Side-chain replacements in a nanobody designed against a HEPN domain-containing protein

The target was a HEPN domain-containing protein: MTPEQQRLLEKAERSLQAAEELNQKGFAEFAASRGYYAMFYIATAFLEGEGLAYSKHSAVIAAFGERFARPQRVPREFHRYLIDAERTRLRGDYNTDPNITQADADQIIQRTIEILNFAKANIDSLSP

The starting binder was a nanobody, numbered sequentially rather than by an antibody scheme: EVQLVESGGGLVQPGGSLRLSCAASGFSFFGYDYIGWVRRAPGKGEELVARILPAFGSTYYADSVKGRFTISADISKNTAYLQMNSLRVEDTAVYYCARLKGLSRGSTDADIWGQGTLVTVSS

This is the structural model for those sequences.
Amino acid sequence: MTPEQQRLLEKAERSLQAAEELNQKGFAEFAASRGYYAMFYIATAFLEGEGLAYSKHSAVIAAFGERFARPQRVPREFHRYLIDAERTRLRGDYNTDPNITQADADQIIQRTIEILNFAKANIDSLSP
Amino acid sequence: EVQLVESGGGLVQPGGSLRLSCAASGFSFFGYDYIGWVRRAPGKGEELVARILPAFGSTYYADSVKGRFTISADISKNTAYLQMNSLRVEDTAVYYCARLKGLSRGSTDADIWGQGTLVTVSS
């Protein structure tokens, strides 16, 4: 791993832990947001290993899908997980009553754990 | 090979205590996996008794065992524990350690199961 990839995965770990604690305390919409950001940092870490960086969330998500999920360098469902998590975060950001449940946040947390475990096991073999 | 191995079951009187252990091999509790205890009693389905995410220490308990049972983990020993206090006859079951994959907190969906250990609560 590059130093920046390591920092991104550490940030993902902290974000995931925050999501767990927030959801346990009944702050589901904030838990969902932290879970999304954890996935986003992991996707950014994969792209960093290719020397790629983007300023927009949508560009990171699209590039992760094209460079990693589509060619099955990661499980294809990880792109869907990231898309679904962003939609949930955006619903929370733009809606004063987003109706994000504890179960919704639990799904994001579980999916983030799945992606994070994969990344920690495999990101070195995918880096140049 | 990925394994979970339980121990500590046995016969105990009502009001007594037991401590179950679950030793993991082939994967590490430094990862972000949920480890839990699922029980099957005669004539009843599966019940998630307790769950822990060892890396964070967060826990979940079934209402039937809250205040009586405590789940814990020792990451350095790659082992989870279920301390069972104030045992009742209705706690009689085979207890399985599992690596859980279910999305709901009460889910018993798992990809790795231990062999099970029998706990009998009887006078």

Nothing was measured experimentally, and every structure and effect on binding is a computed prediction.

1. The first mutant carried Y32A in the binder's CDR1. Tyr32 had hydrogen-bonded to target Glu13, packed against Glu13, Leu116 and Lys120, and made a backbone hydrogen bond with Asn117. Predicted binding to the target was diminished by the replacement, and the starting design remained the reference. The mutant could not be placed on the target with confidence, which suggests that a methyl group was too small to fill the space left by the ring.

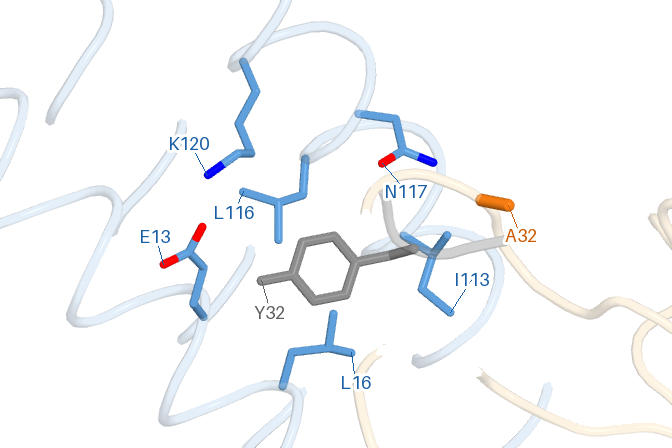
Y32A is laid onto the earlier pose near target Glu13, Leu116, Asn117 and Lys120, with the old side chain gray, the new one orange and target residues blue. Throughout, dashed lines are the polar contacts of just the one model drawn; the text follows the consensus of the predictions, so the two can differ.

2. Y32R exchanged the same tyrosine, which lay against target Glu13, Leu116 and Lys120, for a long cationic residue. It appeared detrimental to modelled binding and was not retained. No reliable binding mode emerged. Size alone was apparently insufficient, perhaps because a charged guanidinium group is poorly suited to a patch that includes a leucine and a lysine.

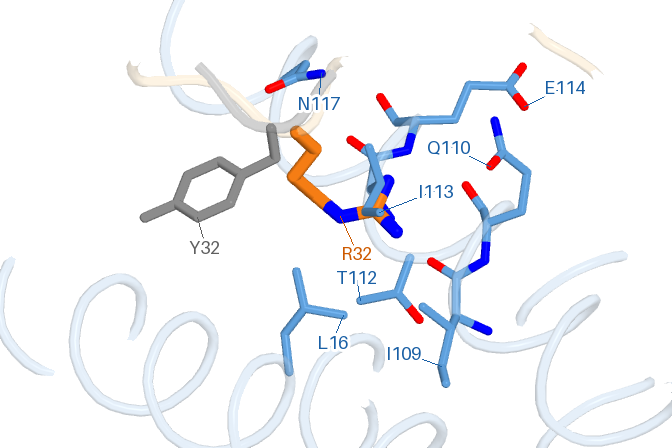
Y32R is superimposed on the earlier pose beside target Leu16, Ile109, Ile113 and Asn117.

3. In CDR2, F56D replaced a phenyl ring that rested on target Leu16, Gln17 and Glu20. According to the prediction, it made the binder worse at holding the target, so Phe56 was kept. The geometry of the mutant complex was uncertain. Aspartate offers little nonpolar surface to Leu16, and its charge would probably be repelled by Glu20.

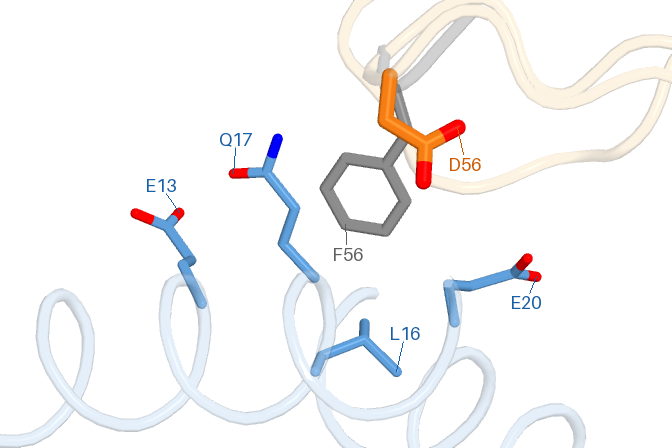
F56D is laid onto the earlier pose with target Glu13, Leu16, Gln17 and Glu20.

4. R105H altered a CDR3 arginine that packed against target Asp106 and formed a salt bridge with it. Where this replacement was made, predicted affinity was essentially preserved, and the reference did not change. His105 lay against target Gln102, while binder Leu103 gained a contact with Ile109. The salt bridge may have contributed little, as is common for exposed ion pairs, or the new packing may have offset its loss.

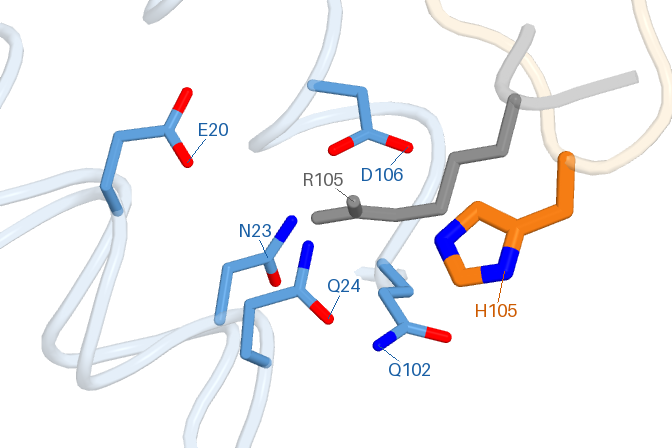
R105H is shown with target Asn23, Gln24, Gln102 and Asp106.

5. Y34K replaced a CDR1 tyrosine that hydrogen-bonded to target Glu20 and packed against Ile113. The computed verdict was that binding worsened, and Tyr34 was retained. The mutant had no well-defined position on the target. Although lysine could in principle pair with Glu20, its flexible chain probably substituted poorly for a rigid ring that served a polar and a nonpolar neighbor at once.

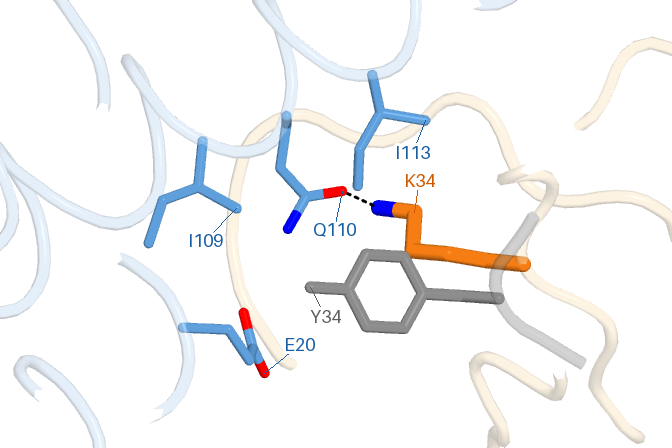
Y34K is shown with target Glu20, Ile109, Gln110 and Ile113.

6. D33Y changed a CDR1 aspartate that only grazed target Asn117. Against the reference, predicted binding was far stronger, and this mutant became the new reference. Tyr33 packed against Asn117, and binder Leu103 gained contact with target Ile109. The ring probably supplied contact surface that the short aspartate could not. Removing a negative charge may also have helped, since the target site bears several acidic residues.

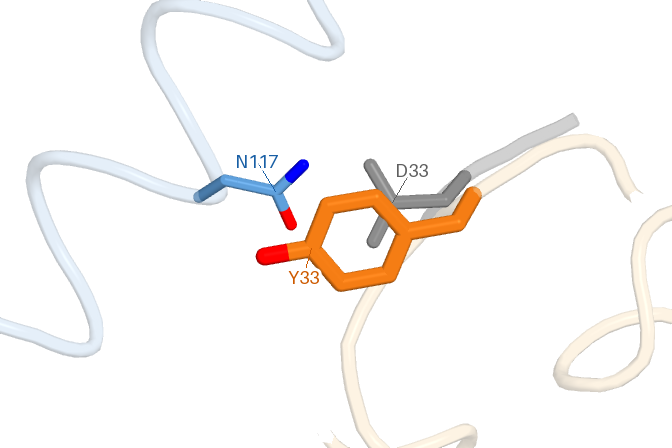
D33Y is shown beside target Asn117.

7. On the D33Y background, L53G removed a CDR2 side chain that made only marginal contact with target Glu20 and Ile113. Modelled binding was greatly diminished by it, and Leu53 stayed. The mutant could not be positioned reliably. Such light contacts do not explain so large a loss; leucine may support neighboring binder residues, or glycine may have made the loop too flexible.

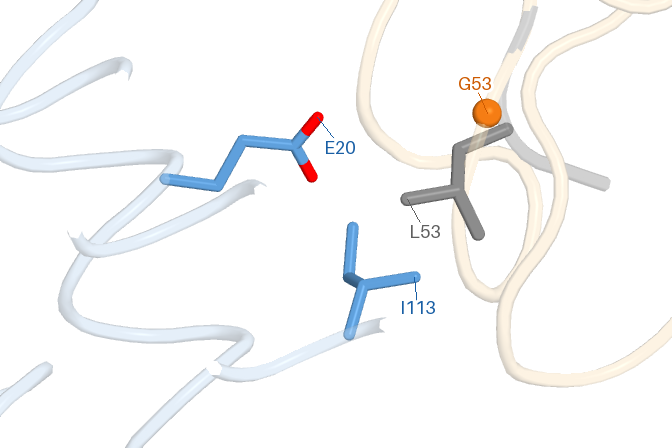
L53G is superimposed on the earlier pose near target Glu20 and Ile113.

8. R105Q returned to binder Arg105, which in the current reference merely brushed target Asn23, Gln24 and Gln102. The replacement appeared inconsequential for predicted binding and was not carried forward. Gln105 kept only a glancing contact with Gln102. Together with the histidine mutant, this suggested a peripheral position whose positive charge was dispensable.

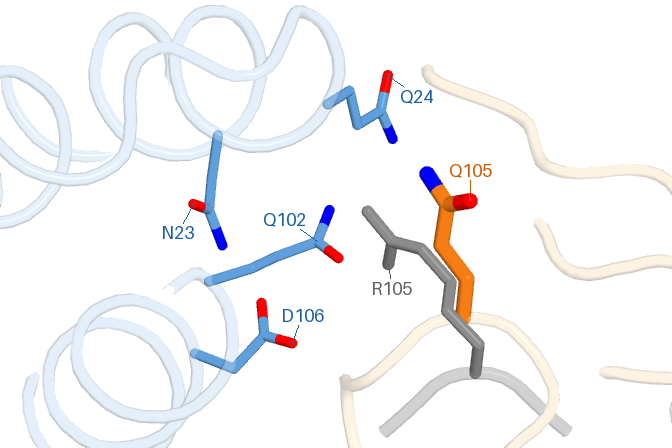
R105Q is shown with target Asn23, Gln24, Gln102 and Asp106.

9. A55R lengthened a CDR2 residue that had no consistent contact with the target. According to the prediction, it made the binder better at holding the target, and D33Y/A55R became the reference. Arg55 formed a salt bridge with target Glu13, although it also approached the like charge of Lys120. Binder Tyr32 gained a hydrogen bond to Lys120, and binder Phe56 gained packing against Glu13. The ion pair and these neighboring contacts presumably outweighed any repulsion.

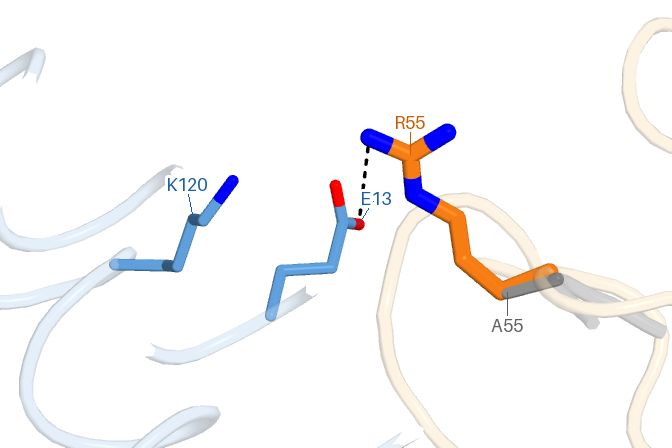
A55R is shown with target Glu13 and Lys120.

10. Y32F removed the hydroxyl of binder Tyr32, which now hydrogen-bonded to target Glu13 and Lys120 and packed against both, as well as Ile113, Leu116 and Asn117. With this replacement, computed affinity was roughly preserved, and the reference kept its tyrosine. Phe32 lost the side-chain hydrogen bonds but retained the packing and the backbone bond with Asn117. The value of this position therefore seemed to lie mainly in its nonpolar bulk.

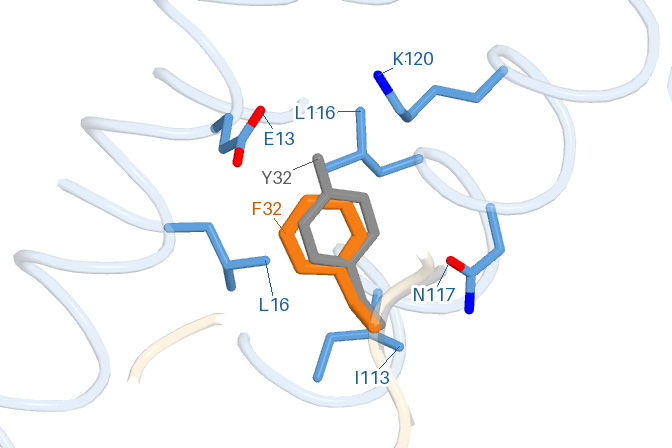
Y32F is shown among target Glu13, Ile113, Leu116, Asn117 and Lys120.

11. Y34R put arginine in place of the binder tyrosine that hydrogen-bonded to target Glu20 and lay against Glu20 and Ile113. The verdict was that predicted binding held steady, and the replacement was not adopted. Arg34 formed salt bridges with target Glu20 and Asp106 and a hydrogen bond to Gln110. New backbone hydrogen bonds joined binder Thr59 to target Gln24 and binder Leu103 to Asp106, but Leu103 lost its packing against Ile109 and Gln110. The polar gains may simply have balanced the lost packing.

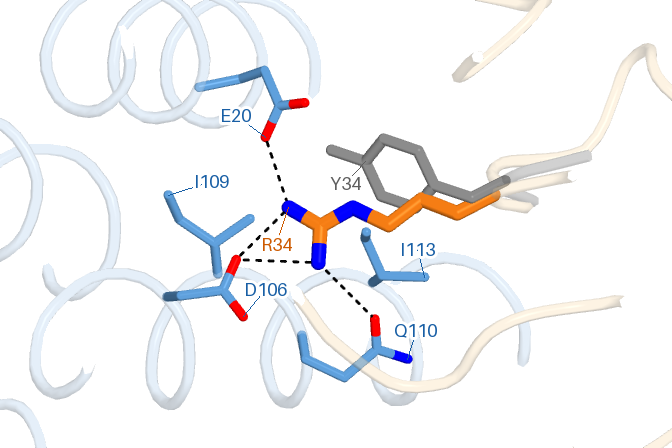
Y34R is shown with target Glu20, Asp106, Ile109, Gln110 and Ile113.

12. F56L substituted an aliphatic side chain for the binder ring that now covered target Glu13, Leu16 and Gln17. Modelled binding was about equivalent to that of the reference, which was left unchanged. Leu56 packed against Glu13 and Gln17 and made a backbone hydrogen bond with Gln17, while the Leu16 contact and the bond from binder Tyr32 to target Lys120 were lost. A sizeable hydrophobic residue seemed sufficient here, even without aromaticity.

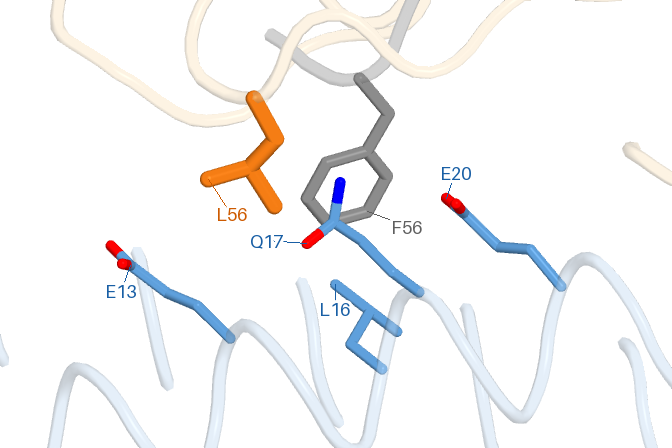
F56L is shown with target Glu13, Leu16, Gln17 and Glu20.

13. G31L added a side chain at a CDR1 glycine that scarcely reached target Asn117. Predicted binding was enhanced by it, and G31L/D33Y/A55R became the reference. Leu31 packed against target Lys120. The methylene groups of lysine offer a nonpolar surface, so the leucine probably extended the hydrophobic contact already made by binder Tyr32. Replacing glycine may also have stiffened the loop.

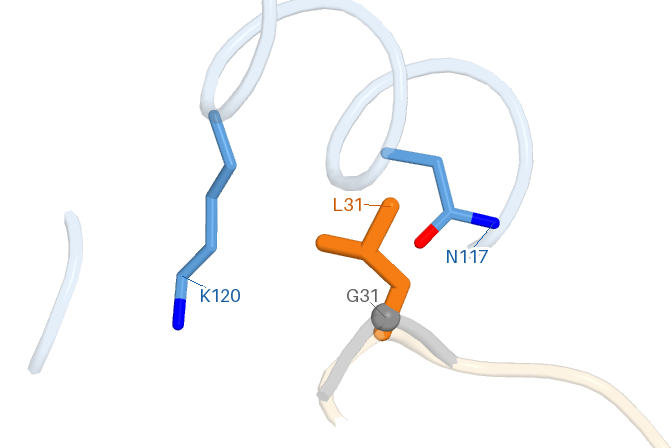
G31L is shown beside target Asn117 and Lys120.

14. F56S introduced a small polar residue where binder Phe56 rested on target Glu13, Leu16 and Gln17. It appeared severely detrimental to computed binding and was discarded. Ser56 packed only against Gln17, and binder Tyr32 lost its hydrogen bonds to target Glu13 and Lys120 along with its packing against Asn117. Taken with the aspartate and leucine mutants, this implied that nonpolar bulk at position 56 covers the target helix and may help to seat CDR1.

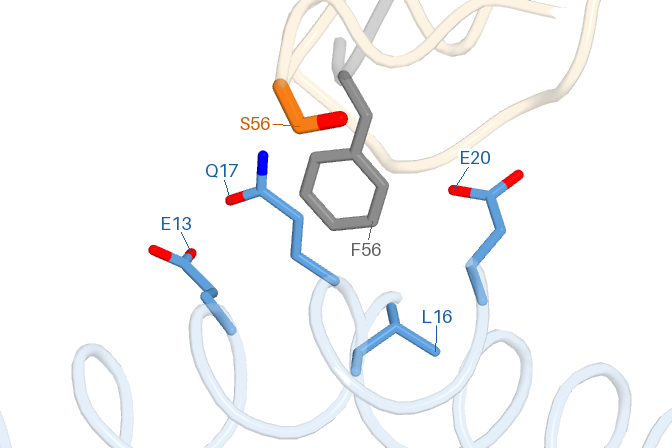
F56S is shown with target Glu13, Leu16, Gln17 and Glu20.

15. Y32L replaced binder Tyr32, which contacted target Glu13, Leu16, Ile113, Leu116, Asn117 and Lys120 and hydrogen-bonded to the two charged residues. According to the prediction, it left the binder no better or worse at holding the target, and the reference stood. Leu32 kept the packing against Ile113 and Leu116 and the backbone bond with Asn117, while binder Arg55 gained packing against Glu13. Covering the hydrophobic pair may thus be the main requirement, although alanine and arginine had been examined only in the starting design.

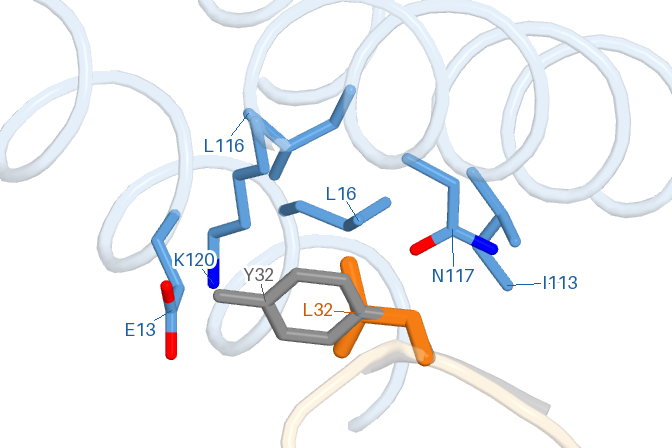
Y32L is shown among target Glu13, Leu16, Ile113, Leu116, Asn117 and Lys120.

16. Y34R was next made in the reference containing Leu31, where binder Tyr34 still hydrogen-bonded to target Glu20 and packed against Glu20 and Ile113. Predicted affinity fell sharply, and Tyr34 was kept. Arg34 paired with Glu20 and hydrogen-bonded to Gln110, but lacked the Asp106 salt bridge seen in mutant 11, and binder Lys101 lost its backbone hydrogen bond with target Gln110. The loss of the ring apparently went uncompensated here. The two backgrounds differed only by G31L, and the contacts do not show how that altered the response.

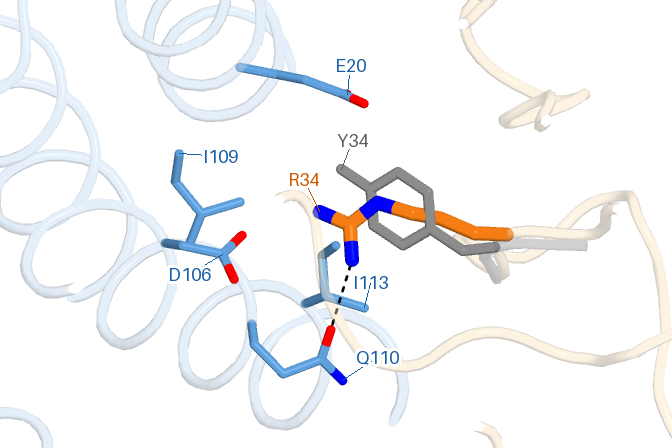
Y34R is shown near target Glu20, Asp106, Ile109, Gln110 and Ile113.

The best design overall was G31L/D33Y/A55R, which had a confidently modelled interface and was predicted to bind far better than the starting nanobody: EVQLVESGGGLVQPGGSLRLSCAASGFSFFLYYYIGWVRRAPGKGEELVARILPRFGSTYYADSVKGRFTISADISKNTAYLQMNSLRVEDTAVYYCARLKGLSRGSTDADIWGQGTLVTVSS

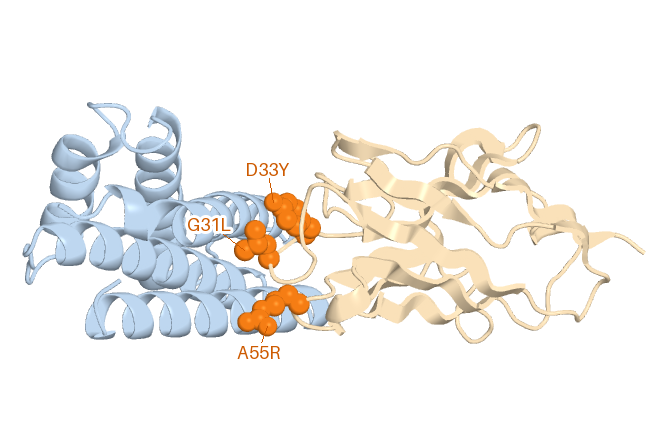
The whole final complex is shown with the target pale blue, the binder pale orange and the side chains changed by G31L/D33Y/A55R as orange spheres.

Overall, the predictions favored a binder that covers the nonpolar parts of the target helices, around Leu16, Ile113 and Leu116, and offers polar partners to Glu13 and Glu20. Binder positions 32 and 56 called for large hydrophobic side chains, with tyrosine, phenylalanine or leucine serving at 32 and phenylalanine or leucine at 56. Tyrosine was the dependable choice at 34, where it covered target Ile113 and shared Glu20 with binder Ser58. In CDR3, Leu103 lay against target Asp106, Ile109 and Gln110, and Lys101 made a backbone bond with Gln110, though neither was varied. Position 105 tolerated both histidine and glutamine.

The predicted gains came from positions that had made little or no contact. They favored leucine at 31 against target Lys120, arginine at 55 opposite Glu13, and especially tyrosine at 33, although its packing against Asn117 was not among the main contacts of the final model. The predictions disfavored alanine or arginine at 32, aspartate or serine at 56, and glycine at 53. They also argued against a cation at 34, which was neutral at best despite the acidic target residues within reach.